The target is the accessory gene regulator A (AgrA) from Lactobacillus, possibly only one domain of it; proteins of this family switch genes on and off in response to signals between bacterial cells. The binder is an antibody Fv, a heavy and a light variable domain, numbered here sequentially along each chain.

Target sequence: MKYTVIICDDDLAQASILALKLGIAAMMQPDEVKLEIGTIAQNADKVLNYLHDHPLDGGIYFLDIELSDNQDDTNGVDLAEKIKQLDSRVQIVFVTAYNEYMELTYQRRIGSIDYINKNNPDLQQRLNETVRDAVDNLSKANFSKKMTLSYRLGRIIRNVNIYYISTTRAPHNA

Starting binder sequence: VH: EVKLVESGGGLVKPGGSLKLSCTASGITISKYGMSWVRQIPEKRLEWVASIFPTGRTNYPDSVKGRFTISRDNVRNILYLQMSSLRSEDTALYYCARRGKRDYWGQGTLVTVSS VL: DIVMTQAAFSNPVTLGTSASISCRSTKSLVDKDGVQELYWYLQKPGQSPQLLIYQASNRASGVPDRFSSSGSGTDFTLRISRVEAEDVGVYYCAQDLNGRMTFGGGTKLEIK

The site on the target combined loops with the ends of strands and an exposed helix. The helix supplied Asn99, Glu100, Tyr101, Glu103, Leu104 and Gln107. Loops around it added Asp10, Asp64, Glu66, Asp72, Asp73, Tyr98, Asn119 and Asn120. Much of this surface was acidic, with a few greasy or aromatic patches between the charges. Every structure and every outcome described here was computed by a model; none was measured in an assay, and whether any of these antibodies really binds is unknown.

In the starting model, the heavy chain covered the acidic side. Lys31, Arg56, Arg97, Lys100 and Arg101 formed salt bridges there, while Phe52, Pro53 and Thr54 packed along the helix. The light chain met the more polar edge through Asp33, Val35 and Gln55. This design was the first template. Each mutant was compared with the current template and replaced it only when its predicted binding was better.

The first mutant carried heavy Arg56→Met, in CDR-H2. The mutation was predicted to be strongly damaging, and the template was kept. Arg56 had formed a salt bridge with target Glu103; Met56 made no steady contact with the target. The likely reason is charge: methionine is neutral and cannot pair with a glutamate.

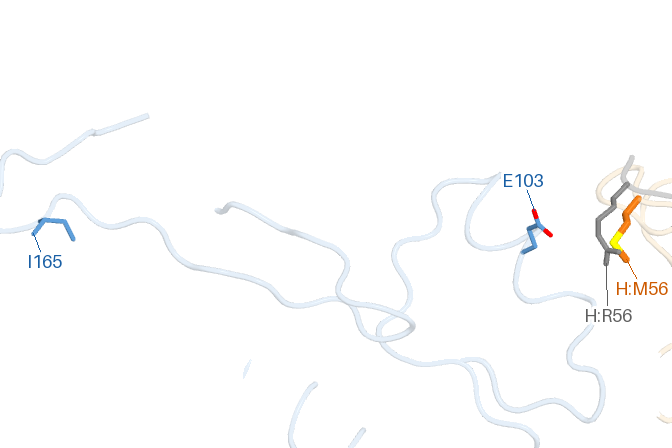
Heavy Arg56→Met beside target Glu103, with the old side chain in gray, the new one in orange and the target's residues in blue. In every panel, a dashed line is a polar contact in that particular model; the text follows the consensus of the predictions, so the two can differ.

Next came heavy Tyr32→Gly, in CDR-H1. The predicted effect was negative, though not among the most severe, and the template stayed. Tyr32 had hydrogen-bonded to and packed against target Asp73, whereas Gly32 only grazed target Tyr101. The antibody also shifted on the target: heavy Arg97 lost its salt bridge with Glu66, and heavy Arg101 gained one with Asp69. Glycine has no side chain and leaves the backbone flexible, which may have contributed.

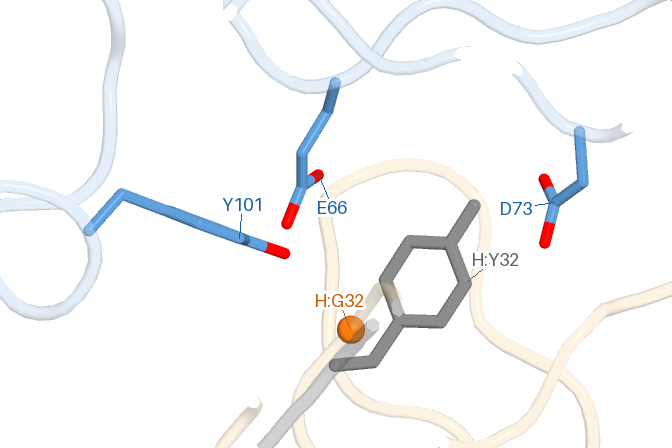
Heavy Tyr32→Gly, shown with target residues Glu66, Asp73 and Tyr101.

In CDR-L1, light Asp33→Leu was tried. It was predicted to be highly damaging, so the template did not change. Asp33 had hydrogen-bonded to target Asn99, and its backbone had bonded to target Asn120. Leu33 kept only slight contact with Asn99, Asn120 and Pro121. A plausible explanation is polarity, since leucine's side chain cannot hydrogen-bond to the asparagines around it.

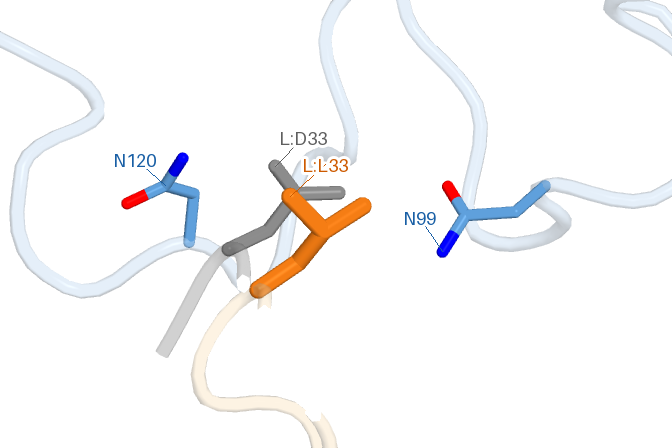
Light Asp33→Leu, shown with target residues Asn99 and Asn120.

Heavy position 56 was then revisited with Arg56→Tyr. Again a large loss in binding was predicted, and the template retained its arginine. The model could not place the mutant reliably, so no new contacts can be described. What was at stake was the same salt bridge with target Glu103. Tyrosine is bulky and can hydrogen-bond, but it is uncharged, which fits the idea that this position needs a positive charge.

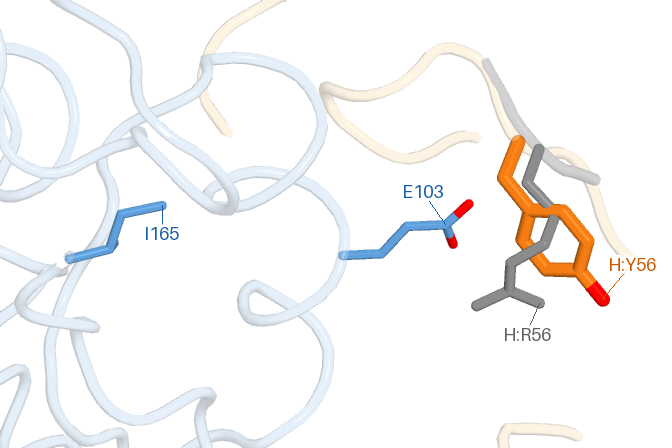
Heavy Arg56→Tyr, shown with target residue Glu103.

A combined mutant followed: heavy Lys100→His / light Asp33→Ser / light Gln55→Phe / light Asn58→Ala. Together these mutations were predicted to be severely damaging, and the template was kept. In the template, heavy Lys100, in CDR-H3, formed salt bridges with target Asp10 and Asp64 and packed on Tyr98, while its backbone bonded to Glu66 and Tyr98. Light Gln55 hydrogen-bonded to the backbone of Ala97 and to Asn119, and light Asn58 touched Asn119 lightly. The mutant's placement was unreliable. Weakened charge pairing at Lys100 may have played a part, but the four effects cannot be separated.

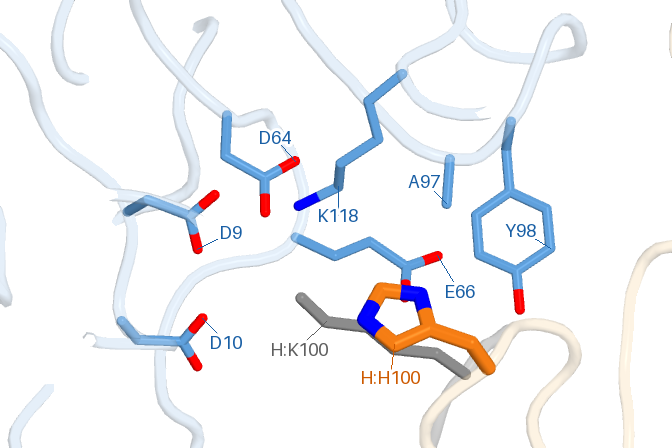
Heavy Lys100→His from the four-mutation mutant, shown with target residues Asp10, Asp64, Glu66 and Tyr98.

Heavy Arg98→Ala, also in CDR-H3, was tested next. The mutation was predicted to be damaging, and the template remained. Arg98 had made only light contact with target Glu66 and Glu100; Ala98 kept a light touch on Glu66 alone. Elsewhere, Lys31 lost its bond to the backbone of Asp72, while Thr28 and Arg101 gained contacts with Asp73 and Asp69. Removing a positive charge near two glutamates is a reasonable, though unproven, explanation.

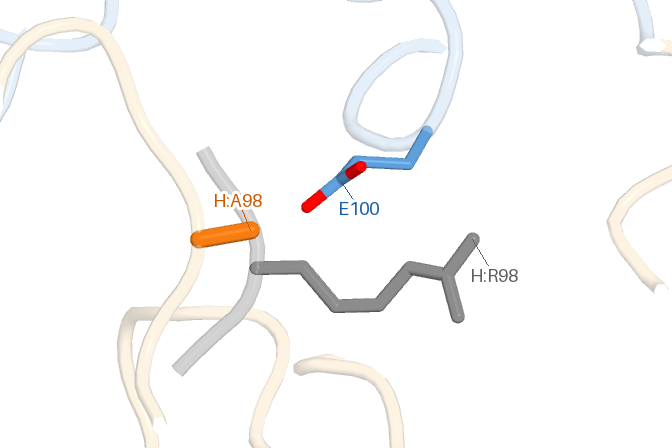
Heavy Arg98→Ala, shown with target residue Glu100.

The same position was then given the opposite charge, with heavy Arg98→Asp. Its predicted effect was strongly negative, and the template was unchanged. No dependable placement was obtained, so the new contacts are unknown. Aspartate would bring a negative charge towards Glu66 and Glu100, and repulsion probably contributed.

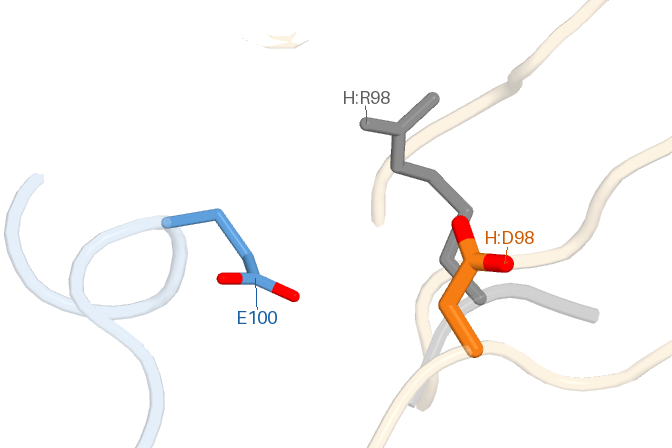
Heavy Arg98→Asp, shown with target residue Glu100.

The next mutant returned to CDR-H1 with heavy Tyr32→Pro. This mutation was predicted to be advantageous, and the mutant became the new template. The contacts alone do not explain the gain. Pro32 gave up the hydrogen bond and packing with target Asp73 and only brushed Tyr101, much as Gly32 had. Lys31 lost its bond to the backbone of Asp72, the backbone of Gly99 lost its bond to Tyr98, and Pro53 exchanged packing on Leu104 for packing on Glu100. One possibility is rigidity: proline restrains the backbone, whereas glycine loosens it.

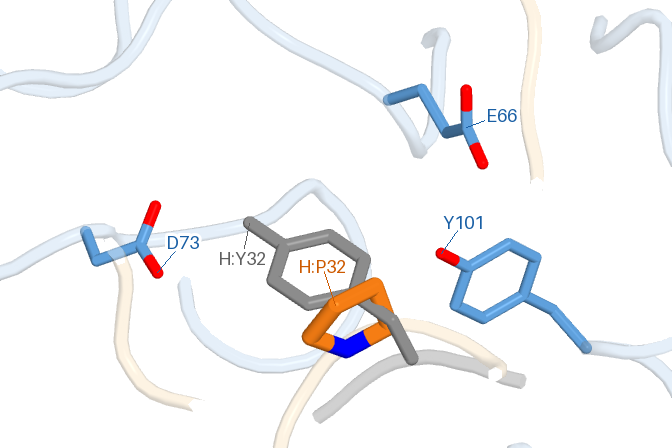
Heavy Tyr32→Pro, shown with target residues Glu66, Asp73 and Tyr101.

From this template, light Asp31→Val was made in CDR-L1. A large drop in binding was predicted, and the Pro32 template was kept. Both Asp31 and Val31 merely grazed target Asn99, so the contacts do not account for the size of the effect. The swap did replace a charged side chain with a greasy one beside a polar residue, which may matter.

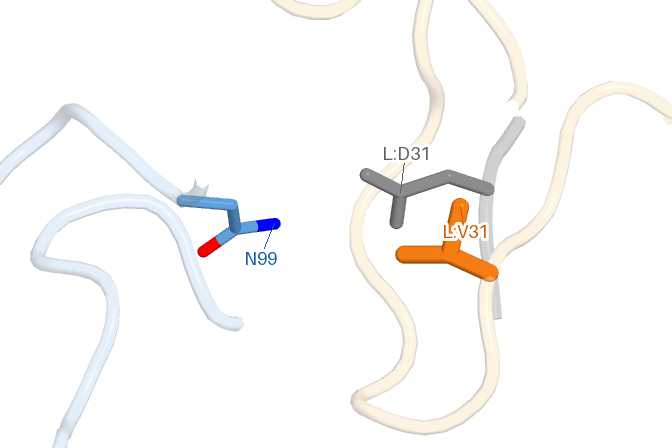
Light Asp31→Val, shown with target residue Asn99.

Heavy Pro53→Arg, in CDR-H2, came next. It was predicted to be very damaging, and the template stayed as it was. Pro53 had packed on target Glu100 and Tyr101; the mutant had no trustworthy placement of its own. Arginine might have been expected to suit the nearby glutamates, but it is much larger than proline, and its bulk may not have fitted against the helix.

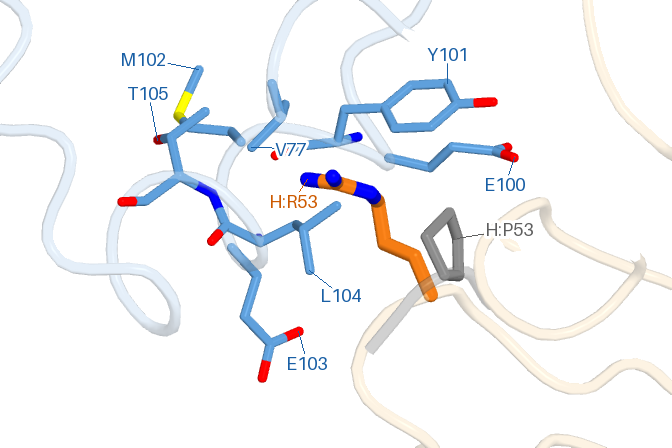
Heavy Pro53→Arg, laid onto the earlier design's pose, with target residues Glu100, Tyr101, Glu103 and Leu104.

One residue along, heavy Thr54→Asn was tried. The predicted effect was again strongly negative, and the template was retained. Thr54 had packed on target Glu103, Leu104 and Gln107, but Asn54 packed only on Glu103. The backbone of Thr28 also lost its hydrogen bond to Asp73. Asparagine lacks threonine's methyl group, so poorer contact with greasy Leu104 is a likely factor.

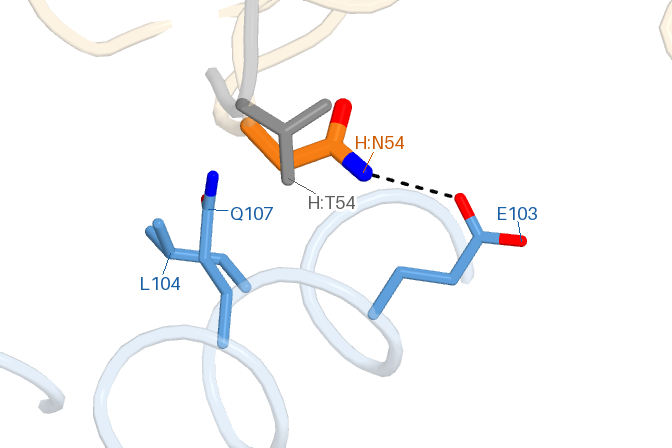
Heavy Thr54→Asn, shown with target residues Glu103, Leu104 and Gln107.

Heavy Gly33→Tyr, in CDR-H1, placed a large aromatic ring where there had been no side chain. It was predicted to be damaging, and the template was not replaced. Gly33 had lightly touched target Glu100 and Tyr101, whereas Tyr33 packed on Glu100. That gain came with losses: Arg98 gave up a salt bridge with Glu100, and Pro53 moved its packing from Glu100 to Leu104. The ring probably crowded its neighbors.

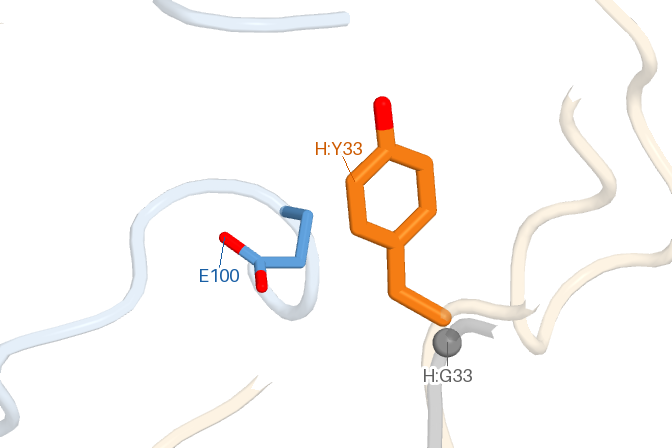
Heavy Gly33→Tyr, shown with target residue Glu100.

On the light chain, Tyr54→Asp changed a framework residue next to CDR-L2. The mutation was predicted to be advantageous, and Asp54 was carried forward in a new template. The contacts gave a mixed picture. Tyr54 had lightly touched target Gln14, Ala97, Tyr98 and Asn119; Asp54 touched only Tyr98. Light Asp31 gained a hydrogen bond to Asn99 and heavy Pro53 regained Leu104, but heavy Lys100 lost its salt bridge with Asp64 and its backbone bond to Tyr98. A smaller, charged side chain may suit this polar edge better, though the contacts do not settle it.

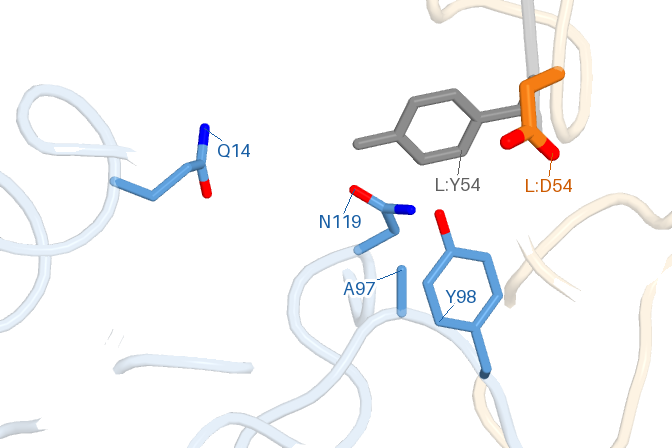
Light Tyr54→Asp, shown with target residues Gln14, Ala97, Tyr98 and Asn119.

Heavy Gly26→Ile, at the start of CDR-H1, was then tested. It was predicted to be tolerated, with essentially no change, and the template was kept. Gly26 had lightly touched target Asp69; Ile26 formed a backbone-to-backbone hydrogen bond with Gln71. Meanwhile, heavy Lys100 lost its packing on Tyr98. The gain and the loss may have roughly offset each other.

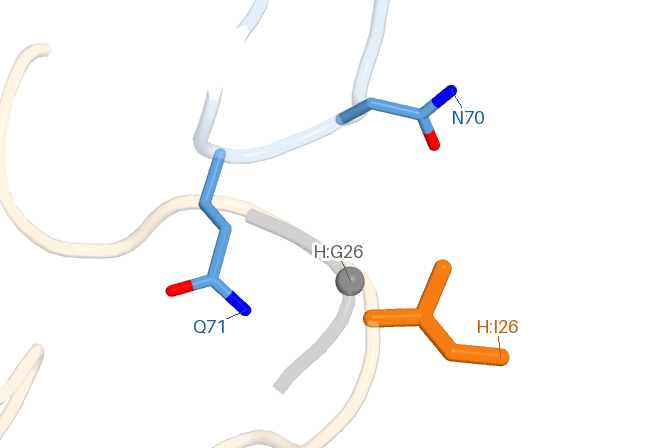
Heavy Gly26→Ile, shown with target residues Asn70 and Gln71.

Another combined mutant carried heavy Asp102→Asn / heavy Tyr103→Arg / light Gln36→Asn / light Arg100→Leu. The set was predicted to be advantageous, and the mutant became the template. None of the four residues made steady contact with the target before or after, so any benefit was indirect. Heavy Lys100 recovered its salt bridge with Asp64 and its backbone bond to Tyr98, and heavy Lys31 again reached the backbone of Asp72, while light Asp31 lost its bond to Asn99. Which mutation mattered cannot be told.

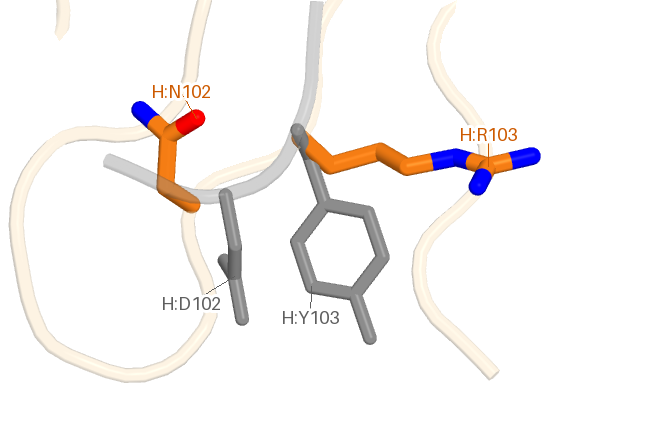
Heavy Asp102→Asn and Tyr103→Arg from the four-mutation mutant, with no target residue close enough to be drawn.

That mutant was the best design overall, and its binding was predicted to be far better than the starting antibody's. It combined heavy Pro32, Asn102 and Arg103 with light Asn36, Asp54 and Leu100.

Final binder sequence: VH: EVKLVESGGGLVKPGGSLKLSCTASGITISKPGMSWVRQIPEKRLEWVASIFPTGRTNYPDSVKGRFTISRDNVRNILYLQMSSLRSEDTALYYCARRGKRNRWGQGTLVTVSS VL: DIVMTQAAFSNPVTLGTSASISCRSTKSLVDKDGVNELYWYLQKPGQSPQLLIDQASNRASGVPDRFSSSGSGTDFTLRISRVEAEDVGVYYCAQDLNGLMTFGGGTKLEIK

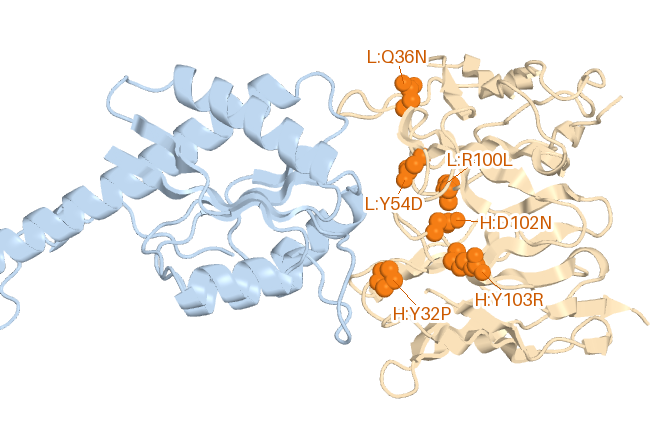
The whole final complex, with the target in pale blue, the binder in pale orange and the side chains that differ from the start as orange spheres.

Taken together, the predictions favored a binder that met this acidic surface with positive charge. Heavy Arg56 facing Glu103 was the clearest case, since neither a greasy nor an aromatic replacement served. Heavy Arg98 near Glu100 also favored a positive charge: alanine was worse, and aspartate much worse. Heavy Lys100 probably belongs in this group, but it was changed only alongside other residues. Heavy Lys31, Arg97 and Arg101 also formed salt bridges in the final model, though they were never mutated.

Against the helix, the predictions favored small, close-fitting side chains: proline at heavy 53, threonine at 54 and glycine at 33. At heavy 32, proline was favored over tyrosine, and glycine was disfavored. Heavy 26 accepted isoleucine without benefit.

On the light chain, the polar edge favored aspartate at positions 31, 33 and 54. Gln55, bonded to Ala97 and Asn119, looked worth keeping, but was tested only in combination. The changes to avoid were losing positive charge beside the glutamates, adding bulk at heavy 33 or 53, and putting greasy side chains at light 31 or 33.